# Reshaping a minibinder against a Nitrospirota pectinesterase

We started with a 93-residue minibinder modelled against a pectinesterase from Nitrospirota, possibly just one domain of that protein.

Target: MGFEPNYIVVDGQAFSKAKLALDNHVYKNCQIDDCDLYYSGGQYELLDTHITNSRLILNHPAKGIYNALQIFKMKSPGSRIVFE

Starting binder: DSIILYLDSKGIKYIAKFLQDLTQNLGGFLEILAKKYKKTKGKSKKVKKVVKAFSKLLDKRYKEVEKAVKNKKSPKFSFSKDERKLAKELLND

Folding the sequences together gives this model.
Amino acid sequence: MGFEPNYIVVDGQAFSKAKLALDNHVYKNCQIDDCDLYYSGGQYELLDTHITNSRLILNHPAKGIYNALQIFKMKSPGSRIVFE
Amino acid sequence: DSIILYLDSKGIKYIAKFLQDLTQNLGGFLEILAKKYKKTKGKSKKVKKVVKAFSKLLDKRYKEVEKAVKNKKSPKFSFSKDERKLAKELLND
Repeated sequence: MGFEPNYIVVDGQAFSKAKLALDNHVYKNCQIDDCDLYYSGGQYELLDTHITNSRLILNHPAKGIYNALQIFKMKSPGSRIVFE
Repeated sequence: DSIILYLDSKGIKYIAKFLQDLTQNLGGFLEILAKKYKKTKGKSKKVKKVVKAFSKLLDKRYKEVEKAVKNKKSPKFSFSKDERKLAKELLND
């Protein structure tokens, strides 16, 4: 699948202890360690990119959608929700 | 408040891709459904019917997203005819 206009391409970068946005980004050949990955529900891709020790932090509308999933009694894939 | 997910690397990839699919294809519907479910305290037969119909679909869809991500393909989400009818009923109500 090709990537279309409005993507920000991040190529060959290493991130540590950083705050990164997923929305509208293509991370290509990246190393992401100990980072906060922010996601709102937009398009993104991870190509040959490795993620370790990181958190996925949800903003609206993805936040609301994930919260709404609780009413469906789904078996979550090993995730733990932290509300503050 | 925030929703923070502590997942392993594959979990982050799969959950985010699942949320991308839902946000782009079902986001408005799911939030309306959740509002109606909470407003009625889960006692509306109409809302319960839709919730029950979609619970199994979303579990199956998550597995399809995992498979698509592993195969580097874009997952597709579609309603069956019956599910589209139920969703339209809820949105018009």

Every structure and outcome here was computed, and none was confirmed by experiment.

The binder's short opening strand paired with a target strand, linking binder I3 and L5 to target L58 and L56 through backbone hydrogen bonds. Its first helix lay across a largely hydrophobic face, and its second reached target F72 and M74. Each variant was made from, and compared with, the best design so far, which we will call the template.

## 1. Q20I

Basically, Q20I pushed predicted binding sharply downward. In the first helix, Q20 had rested against target Q43 and Y44, with a backbone hydrogen bond to target Y39. The variant could not be placed reliably, so we can only infer that a branched, nonpolar side chain suited this polar edge poorly.

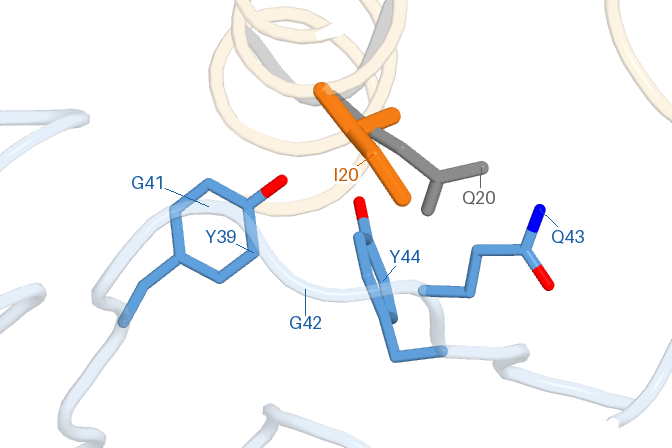
Q20I near target Y39, Q43 and Y44, with the old side chain gray, the new one orange and target residues blue. Dashes in these pictures mark polar contacts in a single prediction; the text goes by what most predictions agree on, which may be fewer bonds.

## 2. L7F/L58F

The L7F/L58F variant underperformed the template in predicted binding. Binder L7, in a loop, had only grazed target S54, while binder L58, in the second helix, had nestled against target F72 and M74. Either new ring might have crowded its surroundings, but the binding mode became too uncertain to tell.

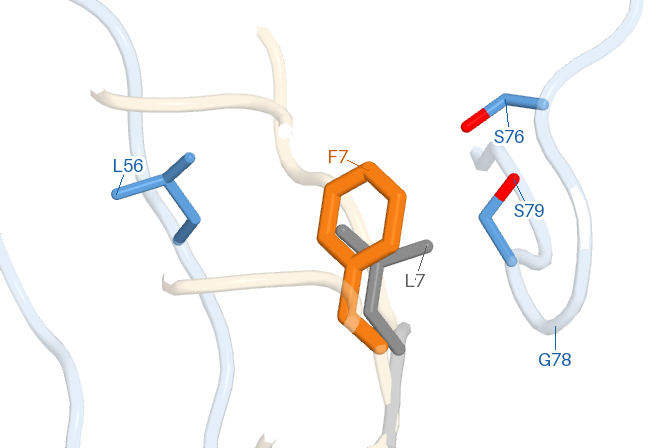
L7F with target L56, S76, G78 and S79.

## 3. E83N

Note that E83N was expected to leave the complex about as strong as before. Neither side chain at this third-helix position held a steady contact with the target, so losing the charge probably mattered little. The starting design remained the template.

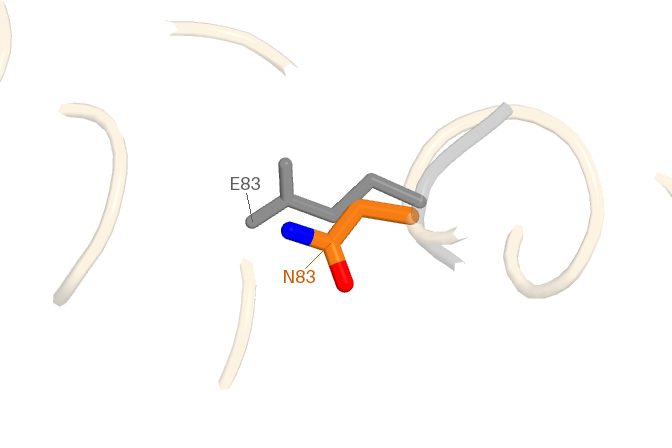
E83N, with no target residue close enough to draw.

## 4. V51L

Within the binder, V51L decreased predicted affinity. From the second helix, valine had touched both target I71 and F72, whereas leucine kept only F72. Both are hydrophobic, so the compact valine was probably the better shape.

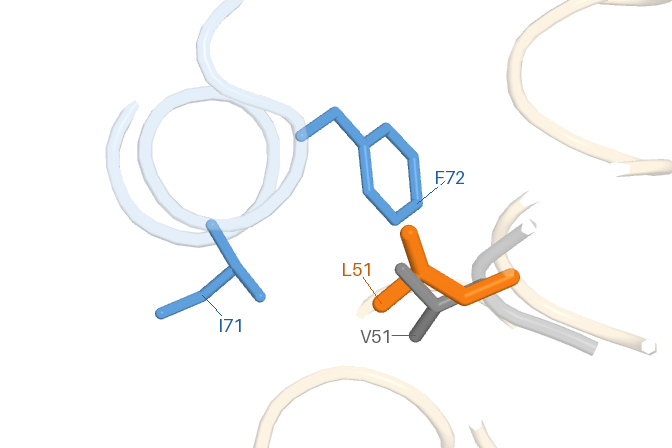
V51L beside target I71 and F72.

## 5. I15L

As for I15L, the binder ended up binding better in the model. Isoleucine, in the first helix, had merely brushed target L56, while leucine settled against target Y66. Moving the side-chain branch farther from the backbone apparently brought it within reach of that aromatic ring. This variant became the template.

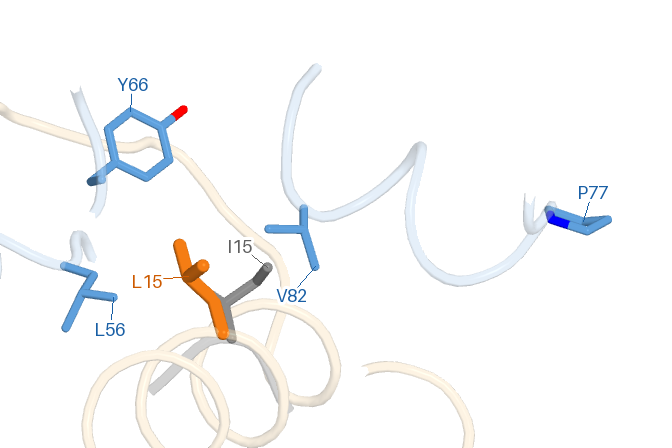
I15L near target L56, Y66, P77 and V82.

## 6. I12M/L58I

I12M/L58I drove predicted binding steeply down. Binder I12, in the first helix, had filled a patch formed by target L37, I51, S54 and L56, and binder L58 had met target F72 and M74. No trustworthy arrangement emerged. Both substitutions preserved hydrophobic character, suggesting that shape mattered at one or both sites.

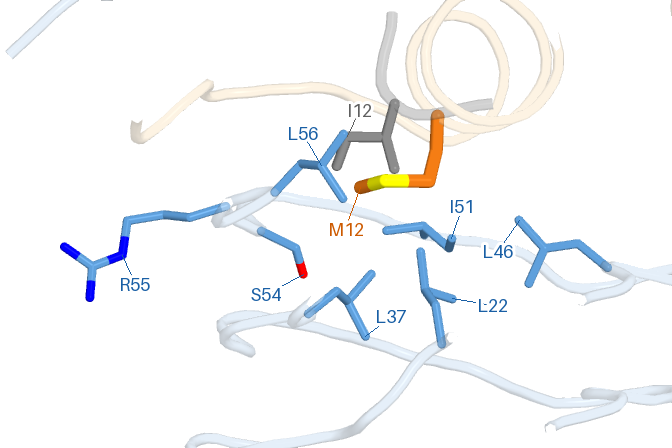
I12M among target L37, I51, S54 and L56.

## 7. S2D/E66D

The S2D/E66D variant fell far short of the template in predicted binding. Binder S2, just before the strand, had hydrogen-bonded to target N59, while E66, in the second helix, had no lasting target contact. The model could not settle on a complex. Aspartate might have disturbed the N59 bond or weakened the helix, and we could not separate the two.

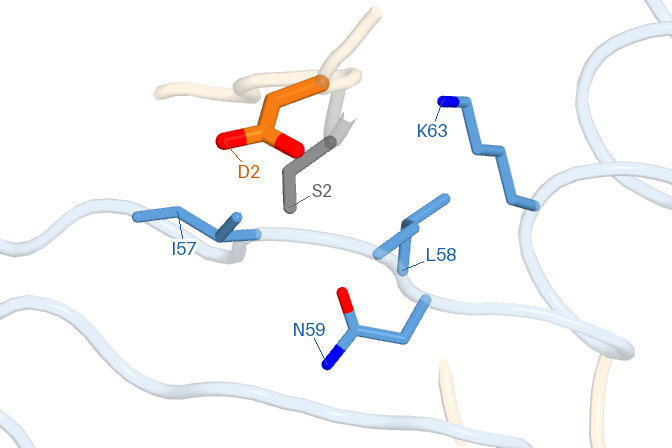
S2D near target I57, L58, N59 and K63.

## 8. G11E

G11E was expected to weaken the complex. Glycine, in the first helix, had made no steady target contact, and glutamate only skimmed target G78. Elsewhere, binder S55 lost its hydrogen bond to the backbone of target K73, and binder Y62 lost contact with target G78. The new side chain may have unsettled that loop.

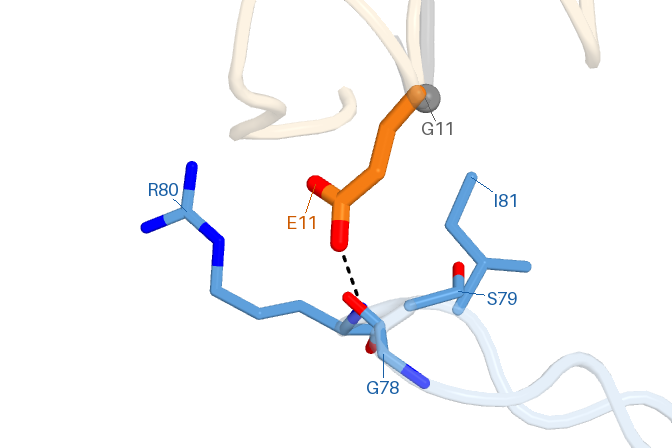
G11E beside target G78, S79, R80 and I81.

## 9. G11E/V65T

Together, G11E/V65T increased the binder's predicted affinity. E11 lightly touched target P77, G78 and S79, while position 65, in the second helix, made no stable target contact before or after. Since G11E alone had done worse, V65T made the difference in this pairing. The contacts did not explain why, and the S55 bond to target K73 was again missing. Both substitutions entered the template.

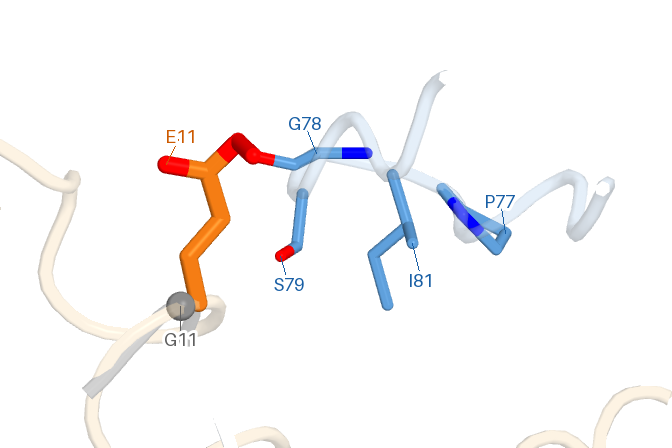
G11E beside target P77, G78, S79 and I81.

## 10. Y6R/D8K/P75V/F77L

With Y6R/D8K/P75V/F77L, the modelled binder ended up binding better. Of these loop positions, only 6 engaged the target. Arginine lay against target R55 as tyrosine had, although it brought like charges together. Elsewhere, binder T23 gained contact with target I65 and binder Y62 with target S79, while other contacts disappeared, including binder I12 with target L37. No single substitution could be credited, and all four went into the template.

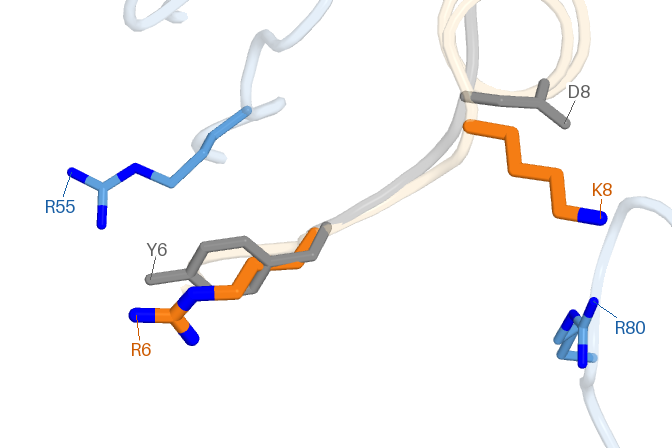
Y6R and D8K with target R55 and R80.

## 11. E11S/E83K

Basically, E11S/E83K moved predicted binding downward. Binder E11 had been in light contact with target G78 and R80, which serine did not keep, and position 83 still made no steady contact. Removing a negative charge near R80 might have hurt, although glutamate had not helped on its own earlier, and E83K could also have contributed.

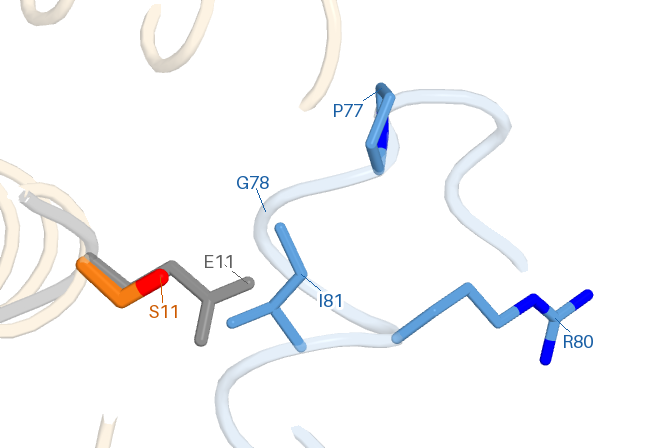
E11S near target P77, G78, R80 and I81.

## 12. F18W

The F18W variant's predicted binding trailed the template's by a wide margin. Phenylalanine, in the first helix, had sat against target L69 and M74. Tryptophan kept L69 but traded M74 for P77. Binder D59 also lost a backbone hydrogen bond to target S76, and binder V51 parted from target I71. The larger ring probably displaced the target loop and neighboring contacts.

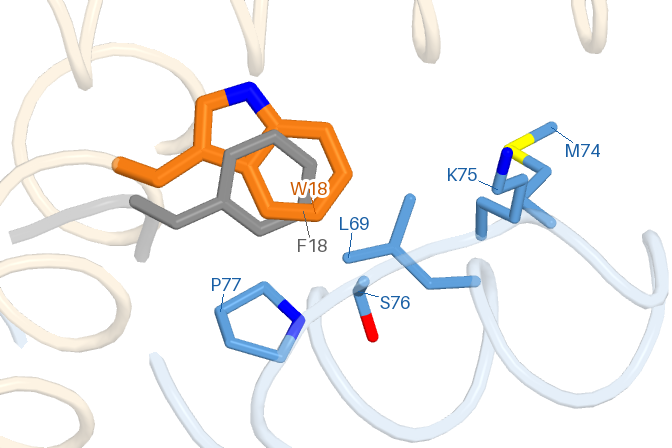
F18W beside target L69, M74, S76 and P77.

## 13. S2T/I12F

Note that S2T/I12F was expected to weaken the complex greatly. Threonine lost the hydrogen bond from binder position 2 to target N59. Phenylalanine kept the contacts with target I51, S54 and L56 and added L37 and R55, but neighboring binder K13 lost its hold on target T49 and I51. A wider reach at one position may have cost its neighbors their fit, though either substitution could have been responsible.

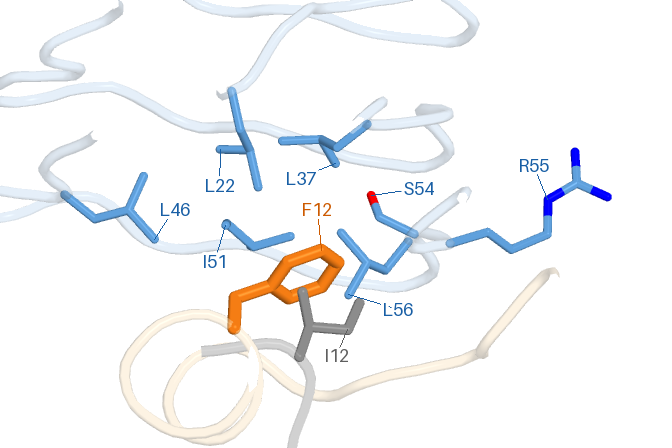
I12F among target L37, I51, S54, R55 and L56.

## 14. I3T/L5Q/F18L/D59A

Within the binder, I3T/L5Q/F18L/D59A cut predicted affinity severely. The now-polar strand positions 3 and 5 lost their backbone pairing with target L58 and L56 and their contact with target Y66. Binder L18 no longer reached target L69 or M74, and A59 gave up aspartate's hydrogen bonds to target K75 and S76. With several anchors gone at once, their shares of the loss were unknown.

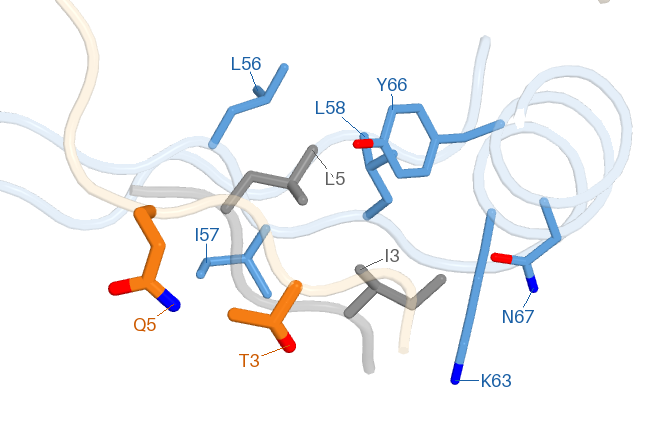
L5Q and I3T near target L56, I57, L58 and Y66.

## 15. I4N/L15K/Q24R/S55Q

As for I4N/L15K/Q24R/S55Q, the binder was predicted to bind far worse. Binder I4 had lain against target R55 and I57, and binder L15 against target L56 and Y66. Binder Q24 had hydrogen-bonded to target Q43, and binder S55 to the backbone of target K73. The variant's placement was unreliable. Putting lysine against a hydrophobic patch was one plausible cause among several.

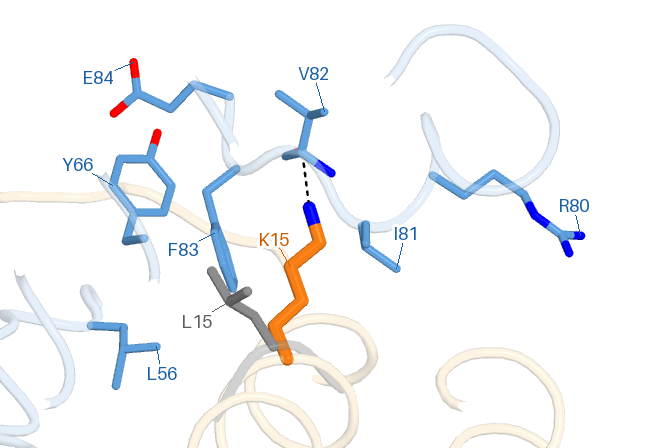
L15K near target L56, Y66, R80 and V82.

## 16. I12L/K13S/L58N/Y62Q

I12L/K13S/L58N/Y62Q sent predicted binding a long way down. Binder I12 and K13 had shared target I51, with K13 also bonding to the backbone of target T49. Binder L58 and Y62 had shared target M74. No dependable complex was obtained. Smaller, polar replacements at 13, 58 and 62 probably stripped away packing surface, but none was tested alone.

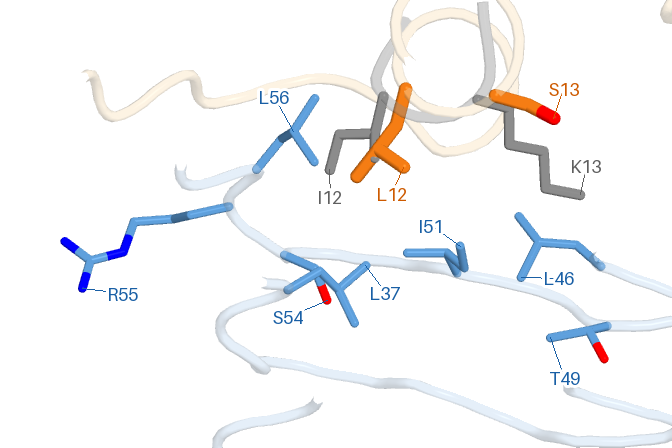
I12L and K13S near target L46, T49, I51 and L56.

## What the predictions favor against this target

The best design was variant 10, carrying Y6R/D8K/G11E/I15L/V65T/P75V/F77L. Its modelled interface was confident, and its predicted binding was far better than at the start.

Final binder: DSIILRLKSKEIKYLAKFLQDLTQNLGGFLEILAKKYKKTKGKSKKVKKVVKAFSKLLDKRYKETEKAVKNKKSVKLSFSKDERKLAKELLND

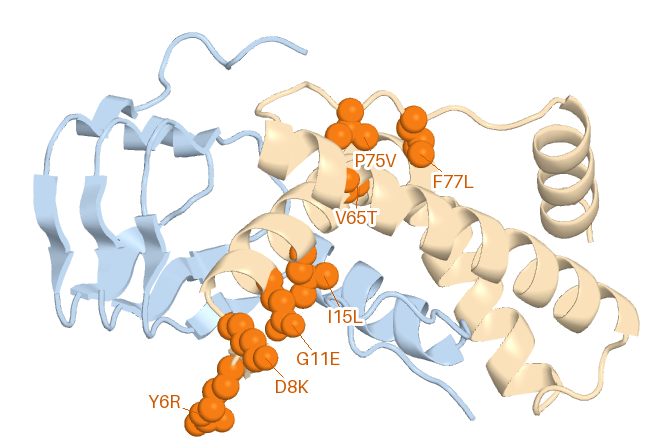
The final complex, with the target pale blue, the binder pale orange and side chains that differ from the start as orange spheres.

The predictions favored a hydrophobic binder strand, I3 through L5, paired with target L56 and L58, together with well-fitted helical side chains. Single substitutions gave the clearest preferences in the binder: leucine at 15 against target Y66, phenylalanine rather than tryptophan at 18 against target L69 and M74, valine rather than leucine at 51 against target I71 and F72, and glutamine rather than isoleucine at 20 beside target Y44.

Combined substitutions suggested, less directly, keeping binder I12 against target I51 and L56, and binder L58 and Y62 around target M74. They also supported retaining the hydrogen bonds from binder S2 to target N59, K13 to target T49, and D59 to target K75 and S76. Glutamate at binder position 11 was favored over glycine only when V65T accompanied it.

Overall, the predictions argued against enlarging side chains that already fitted, making hydrophobic contacts polar, and assuming that similar residues were interchangeable.